# Designing a minibinder against the loops of FprA

A phenylalanine sits on one of the surface loops of the type A flavoprotein FprA from Methanosarcinales, with a leucine on a neighbouring loop and several lysines at the edge of the site. Here a 78-residue minibinder is mutated against that surface. Every structure and binding effect described is computed, and none is measured.

The target, possibly one domain of the protein: MAKLEIVYFSQLGHTKKMASAIAEGAGSKGVDTTIKPVSMLLSINEIEGTDAIAIGAPTQNSNIPRQVRTLLEKMEGLNLGGMPAAAFGSYGFSGEAPDMISDKLRSMGMDVVGVVRALKKPDETVLAECRKLGEELALKIEG

The starting binder: ERRVRLRVPESEIERLAEKHGLSAEEALGGILYEQMDGGFFELEDEDVVYDPSWEVVDRDPETGDVEALITLRPEEEN

Backbone model:
Amino acid sequence: MAKLEIVYFSQLGHTKKMASAIAEGAGSKGVDTTIKPVSMLLSINEIEGTDAIAIGAPTQNSNIPRQVRTLLEKMEGLNLGGMPAAAFGSYGFSGEAPDMISDKLRSMGMDVVGVVRALKKPDETVLAECRKLGEELALKIEG
Amino acid sequence: ERRVRLRVPESEIERLAEKHGLSAEEALGGILYEQMDGGFFELEDEDVVYDPSWEVVDRDPETGDVEALITLRPEEEN
């Protein structure tokens, strides 16, 4: 059974709304999807047991929020090469965090299939992009 | 609905407006959005999506610093 883990940080619910849309897209392709805020991830080993991962965060001071930076540092200790991955998040200015997340995932050897970002609250166009991203992750898991 | 007051230095508004090619009003909106979304204060219900709005309620005549009142309304579709 193929599994997608979506881990996010979100204060206003905007990045969380994007996470839900990704899950809808992946679920439409039969992938078992789990969505968790980063604060609820008790063991980094959950990530080793999944077939794909999507990591979401808003942009904060042109950077990735500390909670997500800590997650990414812990992931460096795992063997994730080749795993399909994606990054996403809302922003107020230039939206650097999803690209920075993508760069870190690629540095771990992961197969980043895409990045979606939303200026402030995601509209339906962005949510459709998120659903497509989830579909692409699902297709990558299956080859 | 939740209300929060945030104070923003004029120098920060000017810096970000210049950096991003924005008006002062646009820069202020971005600053407030990122402070709200960045977790400076804790919201009670993690399942709620918020529609933020804001208005300037004061401006310091000596420094130009802005005080904004933020209103966070739960999305109607919650």
């Amino acid at each position: 059974m193929a599994k997608l883990e979506i881990v996010y940080f979100s204060q206003l619910g905007h990045t969380k709304k994007m996470a839900s849309a990704i899950a809808e897209g992946a679920g439409s392709k039969g992938v078992d999807t789990t969505i968790k805020p980063v604060s609820m991830l008790l063991s980094i080993n959950e990530i080793e047991g999944t077939d794909a991962i999507a990591i979401g965060a808003p942009t904060q001071n042109s950077n990735i929020p500390r909670q997500v930076r800590t997650l990414l540092e812990k992931m460096e200790g795992l063997n994730l090469g080749g795993m399909p991955a994606a990054a996403f998040g809302s922003y107020g200015f230039s939206g650097e965090a999803p690209d920075m997340i993508s760069d870190k995932l690629r540095s771990m050897g992961m197969d980043v299939v895409g990045v979606v970002r939303a200026l402030k609250k995601p509209d339906e166009t962005v949510l459709a992009e998120c659903r497509k991203l989830g579909e692409e992750l699902a297709l990558k898991i299956e080859g | 609905e939740r209300r929060v007051r945030l104070r923003v230095p004029e120098s920060e508004i000017e810096r970000l407006a210049e950096k991003h090619g924005l008006s002062a009003e646009e820069a202020l909106g971005g600053i407030l959005y990122e402070q709200m979304d960045g977790g400076f204060f804790e919201l009670e219900d993690e399942d709620v999506v918020y529609d933020p709005s804001w208005e300037v309620v004061d401006r310091d005549p000596e420094t130009g610093d802005v005080e904004a009142l933020i209103t966070l309304r739960p999305e109607e579709e919650n």

At the start, the binder's Leu16, His20, Leu22 and Ile31 surround the target's Phe93. Its helix 2 presents Tyr33, Glu34 and Asp37 to the target's loops, and its strand 2 pairs with the backbone of the target's Leu12. Each mutant is made from the best design so far, the incumbent, and compared with it.

## Helix 2 and the nearby loops

What happens with asparagine in place of Gly39, glutamate in place of Asp51, leucine in place of Pro52 and tyrosine in place of Glu75? The set is predicted to be neutral, and the starting design stays. Glu51 keeps the salt bridge to the target's Lys121. Tyr75 trades bridges with the target's Lys17 and Lys121 for packing on Lys121, which suggests that this loop position can do without its charge.

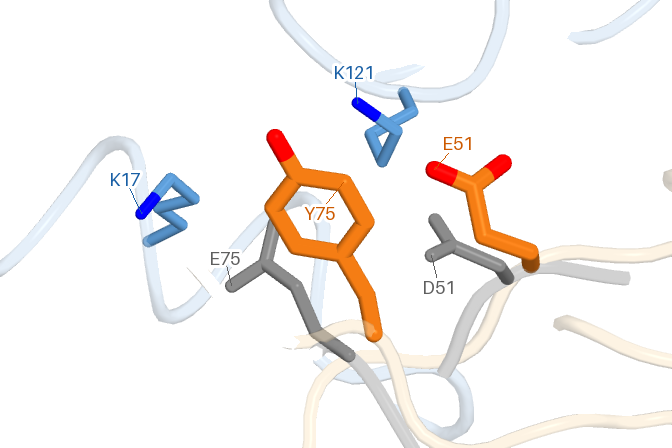
Tyrosine in place of Glu75 and glutamate in place of Asp51 near Lys17 and Lys121, with old side chains gray, new ones orange and target residues blue. The close-ups each come from a single predicted structure, whose polar contacts are dashed; the discussion ignores those that don't recur across predictions.

How does the binder fare with valine in place of Met36, leucine in place of Asp37 and arginine in place of Leu43? It ranks about level, so nothing is kept. Leu37 loses aspartate's hydrogen bonds to the target's Ser90 and Leu12 but still packs on Leu12 and Pro58, and its backbone bonds to Gln11 and Gln60, perhaps in compensation. Val36 stays against the target's Leu12, while Arg43 leaves Gln11.

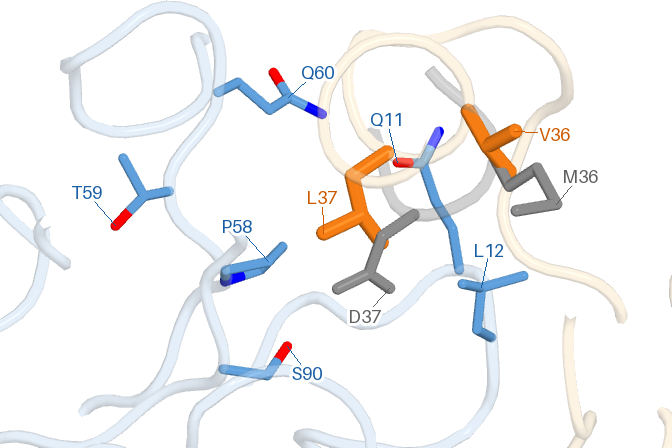
Leucine in place of Asp37 and valine in place of Met36, near the target's Gln11, Leu12, Pro58 and Ser90.

What about glutamine in place of Tyr33, aspartate in place of Glu34, phenylalanine in place of Leu43 and aspartate in place of Glu75? This mutant ranks worse and is dropped. It cannot be placed reliably on the target. The lost ring is one suspect, since Tyr33 lies against the target's Leu12, His14, Tyr91, Gly92 and Lys120 and hydrogen-bonds to His14 and Ser90.

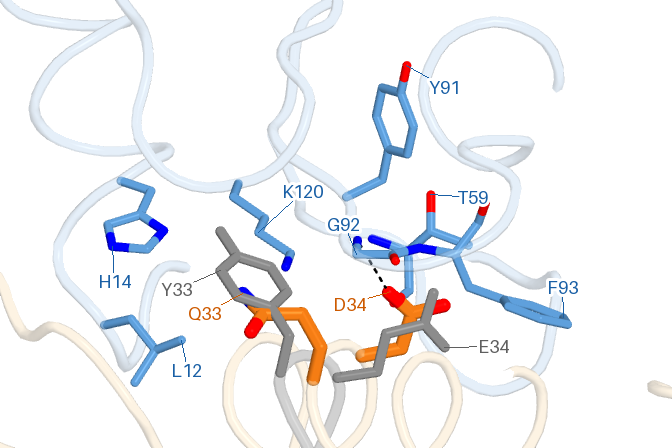
Glutamine in place of Tyr33 and aspartate in place of Glu34, near the target's His14, Gly92 and Phe93.

What comes of isoleucine in place of Met36, aspartate in place of Phe40 and valine in place of Phe41? The mutant ranks better and becomes the incumbent. Ile36 still packs on the target's Leu12, Val41 keeps the backbone bond to Gln11, and Asp37 gains a bond to Gln11's backbone. Asp40 comes near the target's Gln60. Shedding a greasy ring that had no steady partner may help, though the three mutations cannot be separated.

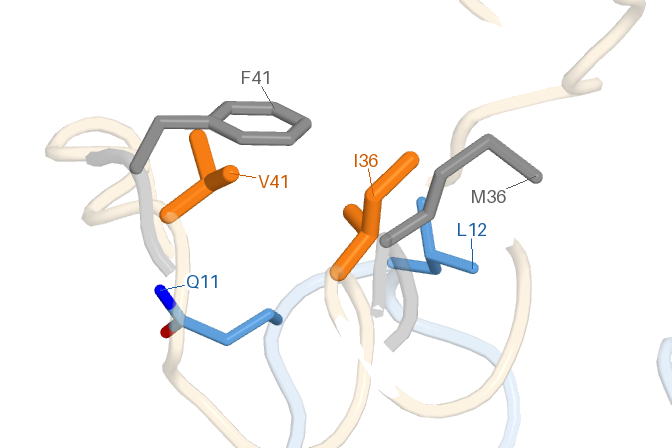
Isoleucine in place of Met36 and valine in place of Phe41, beside the target's Gln11 and Leu12.

## Facing the target's Gly92 and Phe93

Where do phenylalanine in place of Tyr33, proline in place of Glu34 and phenylalanine in place of Gly38 lead? They score far below the incumbent, with no dependable model of the complex. Phe33 lacks the hydroxyl for the target's His14 and Ser90, and Pro34 cannot offer glutamate's bonds to the Gly92 and Phe93 backbone. Proline may also distort helix 2, and a ring at 38 may crowd the target's Gln60.

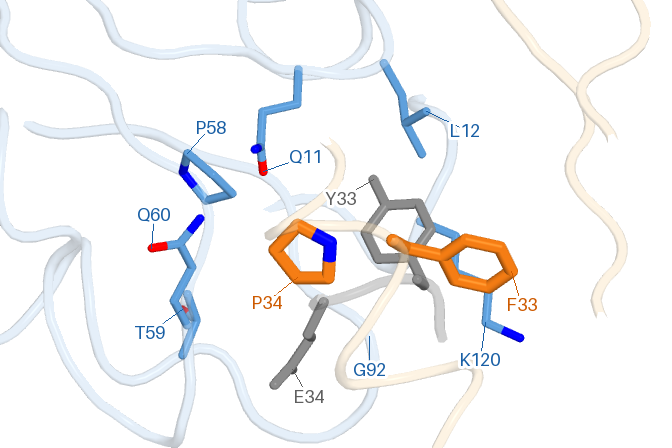
Phenylalanine in place of Tyr33 and proline in place of Glu34, near the target's Leu12, Gln60 and Gly92.

What follows from asparagine in place of His20, tyrosine in place of Gly30 and glutamate in place of Val49? The combination is predicted to be strongly deleterious. Glu49 gains a salt bridge to the target's Lys17, and Asn20 and Tyr30 both touch Phe93. However, Ile31 loses that ring, and Tyr33 loses the target's Ser90 and Tyr91. The bulk added at 30 may be displacing helix 2.

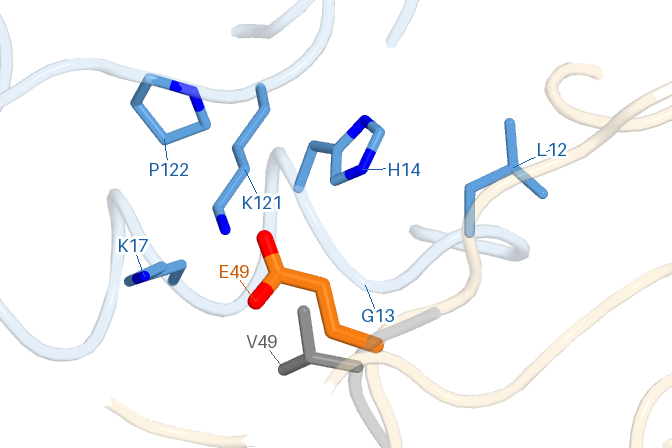
Glutamate in place of Val49, near the target's Gly13, His14 and Lys17.

How do phenylalanine in place of Tyr33, isoleucine in place of Glu34 and glutamate in place of Asp37 compare? Together they rank far worse, and the binder's position becomes uncertain. Neither new side chain at 33 or 34 can hydrogen-bond, which plausibly leaves polar groups on the target's loops without partners.

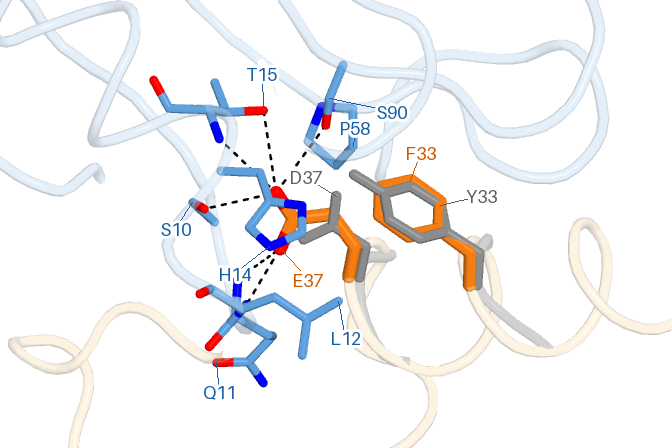
Glutamate in place of Asp37 and phenylalanine in place of Tyr33, near the target's Leu12, His14 and Ser90.

## Strand 2 and the loop before it

What is the effect of methionine in place of Glu1, threonine in place of Val48 and tryptophan in place of Tyr50? The mutant scores above the incumbent and replaces it. Like tyrosine, Trp50 packs on the target's Leu12 and bonds through its backbone to Leu12 and His14. Thr48 only grazes the target and Met1 makes no lasting contact. The larger ring may cover the leucine better, but the contacts show no clear cause.

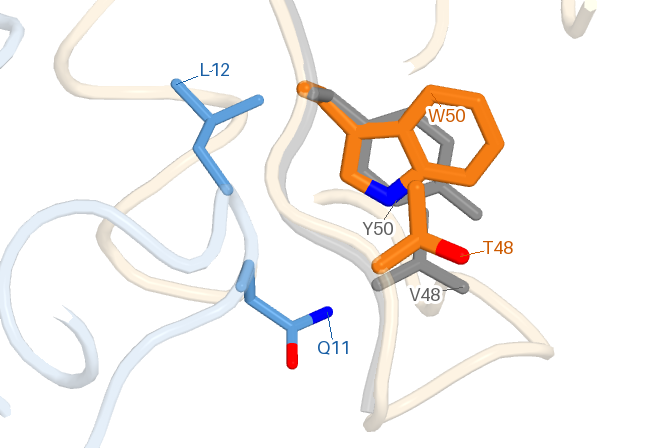
Tryptophan in place of Tyr50 and threonine in place of Val48, beside the target's Gln11 and Leu12.

And with arginine in place of Glu34, glutamine in place of Asp47 and isoleucine in place of Val49? The prediction is deleterious, and the incumbent holds. Arg34 reaches the target's Asn61 but gives up the bonds to the Gly92 and Phe93 backbone, whose amides probably prefer a carboxylate. Gln47 reduces the salt bridge with the target's Lys16 to hydrogen bonding. Ile49 adds packing on Lys17, apparently too little to compensate.

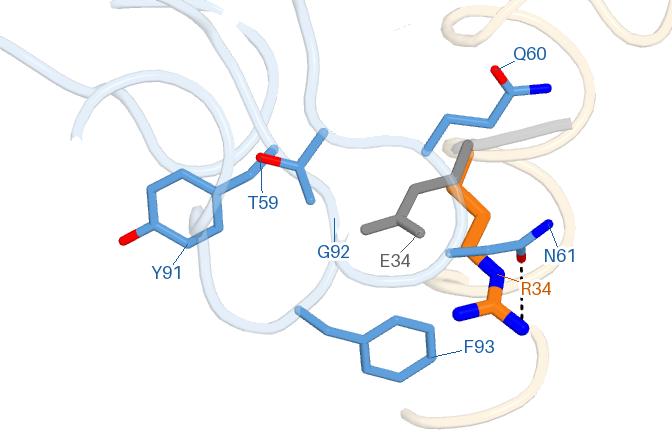
Arginine in place of Glu34, near the target's Asn61, Gly92 and Phe93.

What do phenylalanine in place of Ile31, tyrosine in place of Asp47 and histidine in place of Trp50 bring? This mutant ranks worse. Phe31 only brushes the target's Phe93, Tyr47 forfeits the Lys16 bridge, and His50 loses both the packing and the backbone pairing with Leu12. A large ring at 50 may be what holds the strand in position.

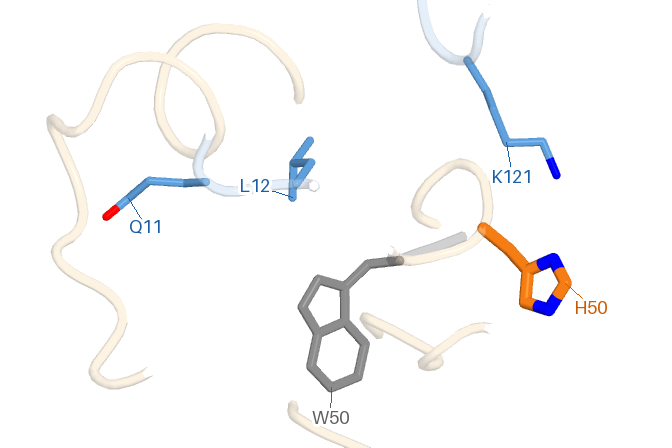
Histidine in place of Trp50, near the target's Gln11, Leu12 and Lys121.

## Helix 2 beside the target's Leu12

What results from phenylalanine in place of Leu16, tryptophan in place of Tyr33, leucine in place of Asp37 and tryptophan in place of Asp47? The mutant scores far below the incumbent. Trp33 lacks tyrosine's hydrogen bonds and its packing on the target's Leu12 and Tyr91. Phe16 and Ile31 lose the target's Phe93, and Trp47 rests on Lys16 without a salt bridge. Leu37 has appeared in a neutral mutant, so the larger rings are likelier causes.

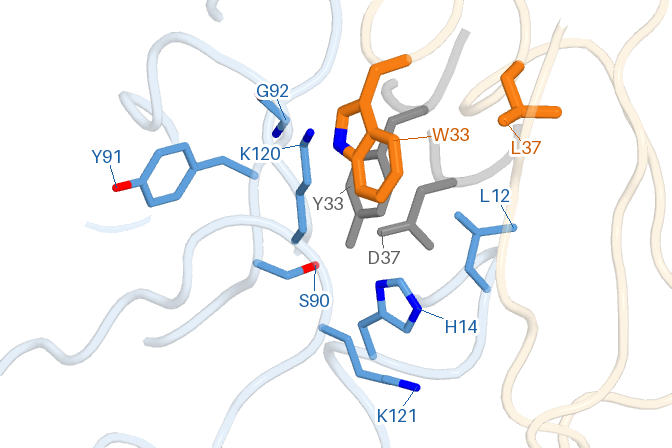
Tryptophan in place of Tyr33 and leucine in place of Asp37, near the target's Leu12, His14 and Ser90.

What about glutamate in place of Asp37, phenylalanine in place of Asp40, valine in place of Thr48 and tyrosine in place of Trp50? The predicted effect is neutral, and none is adopted. The longer Glu37 gives up the target's Ser90 but bonds to Ser10, Thr15 and the backbone between them. Phe40 loses aspartate's hydrogen bond to the target's Gln60, while Tyr50 keeps the strand pairing. Gains at 37 may offset the return to three starting residues.

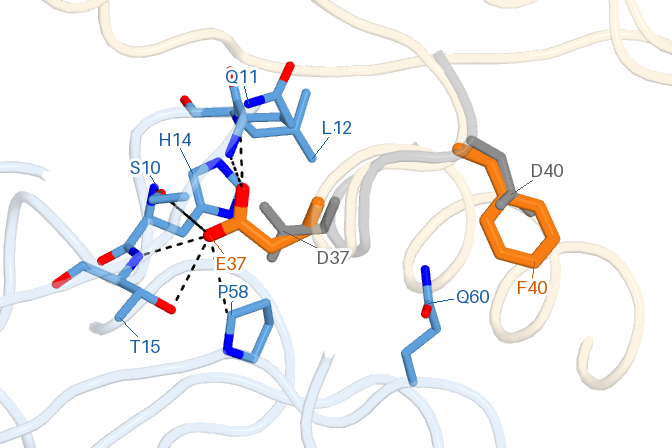
Glutamate in place of Asp37 and phenylalanine in place of Asp40, near the target's Ser10, Thr15 and Gln60.

How does the design respond to valine in place of Tyr33, serine in place of Leu43 and threonine in place of Val49? It ranks far worse and yields no trustworthy placement. Valine is probably too short for tyrosine's pocket, and the other two mutations put polar groups where hydrocarbon meets the target's Gln11 and Gly13.

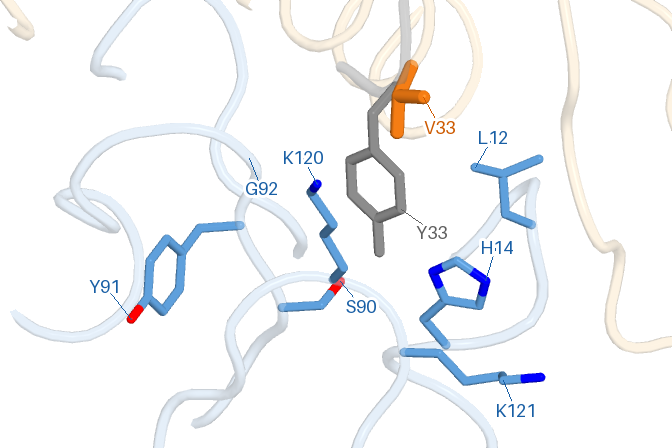
Valine in place of Tyr33, near the target's His14, Ser90 and Tyr91.

What changes with asparagine in place of Gln35 and leucine in place of Ile36? The pair scores below the incumbent. Leu36 still packs on the target's Leu12 and position 35 stays out of contact, yet Asp37 loses its bond to the target's Gln11 and Asp40 its bond to Gln60. A small shift at the end of helix 2 could explain this.

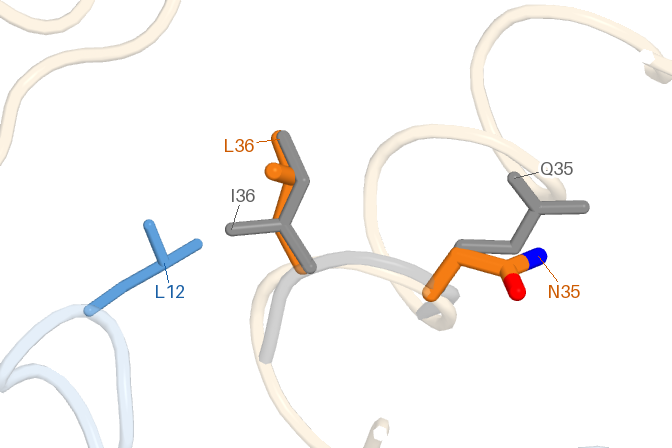
Leucine in place of Ile36 and asparagine in place of Gln35, with the target's Leu12.

## The rim and beyond

What happens with leucine in place of His20, isoleucine in place of Glu46, phenylalanine in place of Leu72 and tryptophan in place of Glu75? The set is predicted to be strongly deleterious. Leu20 keeps the target's Phe93, Phe72 packs on Leu12, and Trp75 swaps salt bridges for packing on Lys17, Lys121 and Pro122. These contacts hardly explain so large a drop, though removing two acids near lysines may contribute.

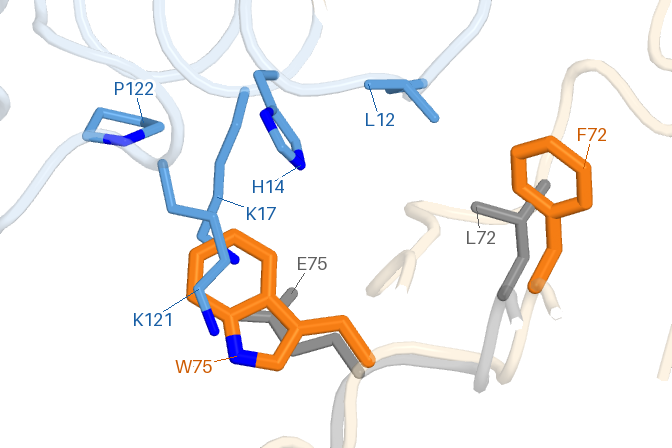
Tryptophan in place of Glu75 and phenylalanine in place of Leu72, near the target's Leu12, Lys17 and Lys121.

How do leucine in place of Val4, aspartate in place of Glu25, tyrosine in place of Glu42 and arginine in place of Glu55 fare? They rank better and are carried forward. Tyr42 just skims the target's Gln11, as glutamate does, and the others have no steady contact. The binder's Leu72 now packs on the target's Leu12, so the effect may be indirect.

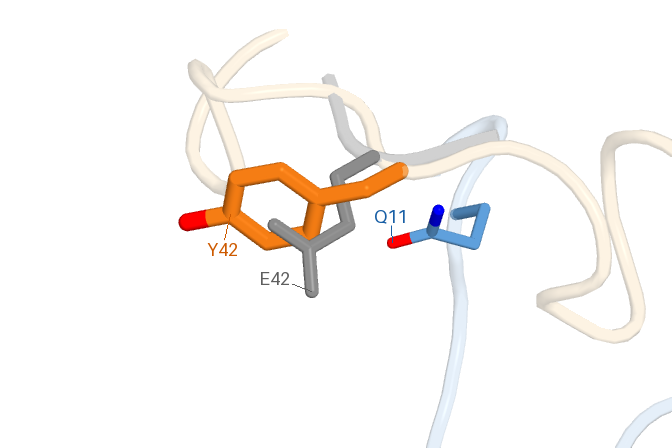
Tyrosine in place of Glu42, beside the target's Gln11.

What comes of aspartate in place of Glu46, glutamate in place of Asp47 and methionine in place of Glu75? The mutant ranks worse. Both loop acids keep their links to the target's Lys16, while Met75 loses the bridges to Lys17 and Lys121. Since a mutant with Tyr75 is neutral, lost charge is at best a partial explanation.

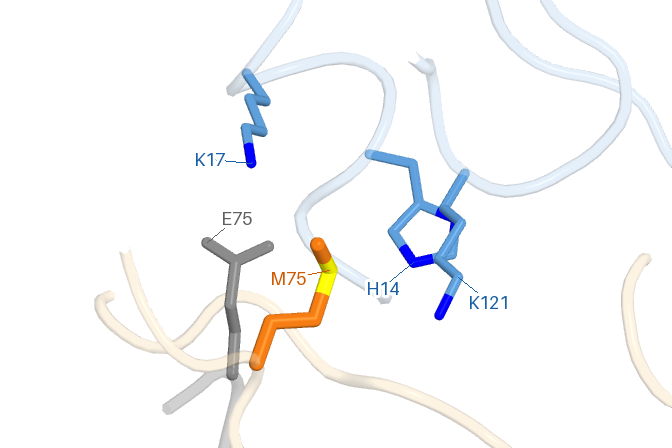
Methionine in place of Glu75, near the target's His14, Lys17 and Lys121.

What is the effect of aspartate in place of Glu44 and valine in place of Ile70? It is predicted to be beneficial, and both are kept. Neither the loop position nor the strand 3 position steadily touches the target, so contacts offer no reason.

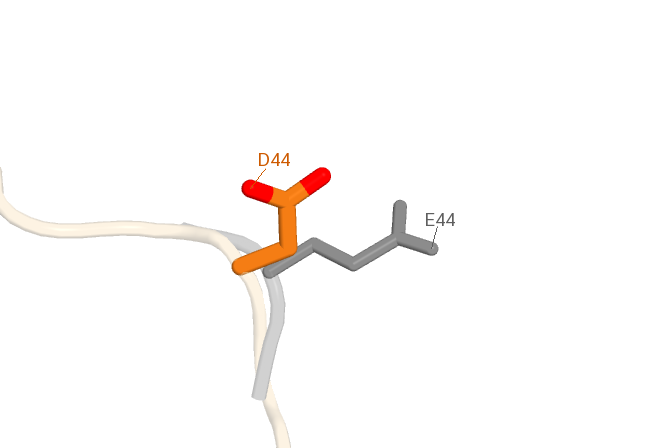
Aspartate in place of Glu44, with no target residue close enough to draw.

And alanine in place of Glu18, histidine in place of Trp54 and isoleucine in place of Val57? This mutant scores above the incumbent and takes over. These positions in helix 1 and strand 2 lie off the interface, and Gly38 even loses its backbone bond to the target's Gln60. The gain may arise within the binder's own fold.

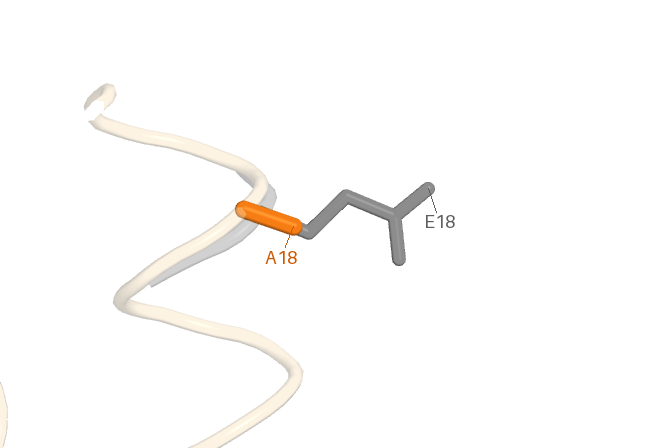
Alanine in place of Glu18, with no target residue within drawing range.

## The whole interface

That last mutant is the best overall. It ranks far better than the start, and its interface is predicted with confidence.

Its sequence: MRRLRLRVPESEIERLAAKHGLSADEALGGILYEQIDGGDVYLDDEDTVWDPSHRVIDRDPETGDVEALVTLRPEEEN

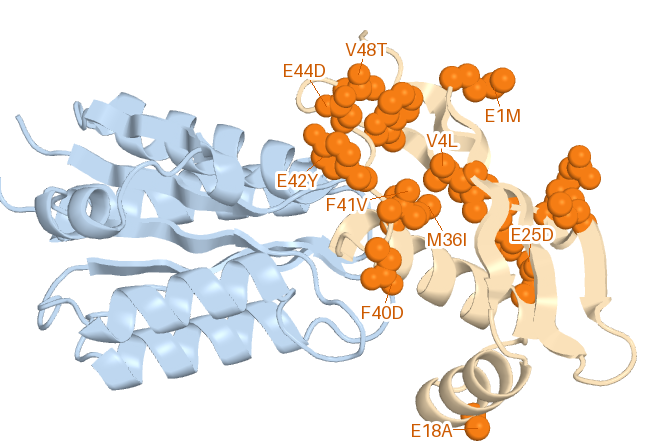
The final complex, with the target pale blue, the binder pale orange and side chains that differ from the start as orange spheres.

The predictions favor tyrosine at binder position 33, packing between the target's loops and bonding to its His14 and Ser90, and glutamate at 34, facing the Gly92 and Phe93 backbone. Every mutant that changes either ranks worse, although always with other mutations present. Around the target's Phe93, they favor the binder's Leu16, His20, Leu22 and Ile31, without added rings.

At the target's Leu12, the modelled preference is for isoleucine at binder position 36 and tryptophan or tyrosine at 50, with the backbone pairing intact. Position 37 keeps aspartate but appears to tolerate glutamate or leucine. Acids at 47, 51 and, less strictly, 75 suit the target's lysines. The predictions disfavor trading the hydrogen bonds of Tyr33 and Glu34 for bulk, or disturbing them for a new contact at the rim.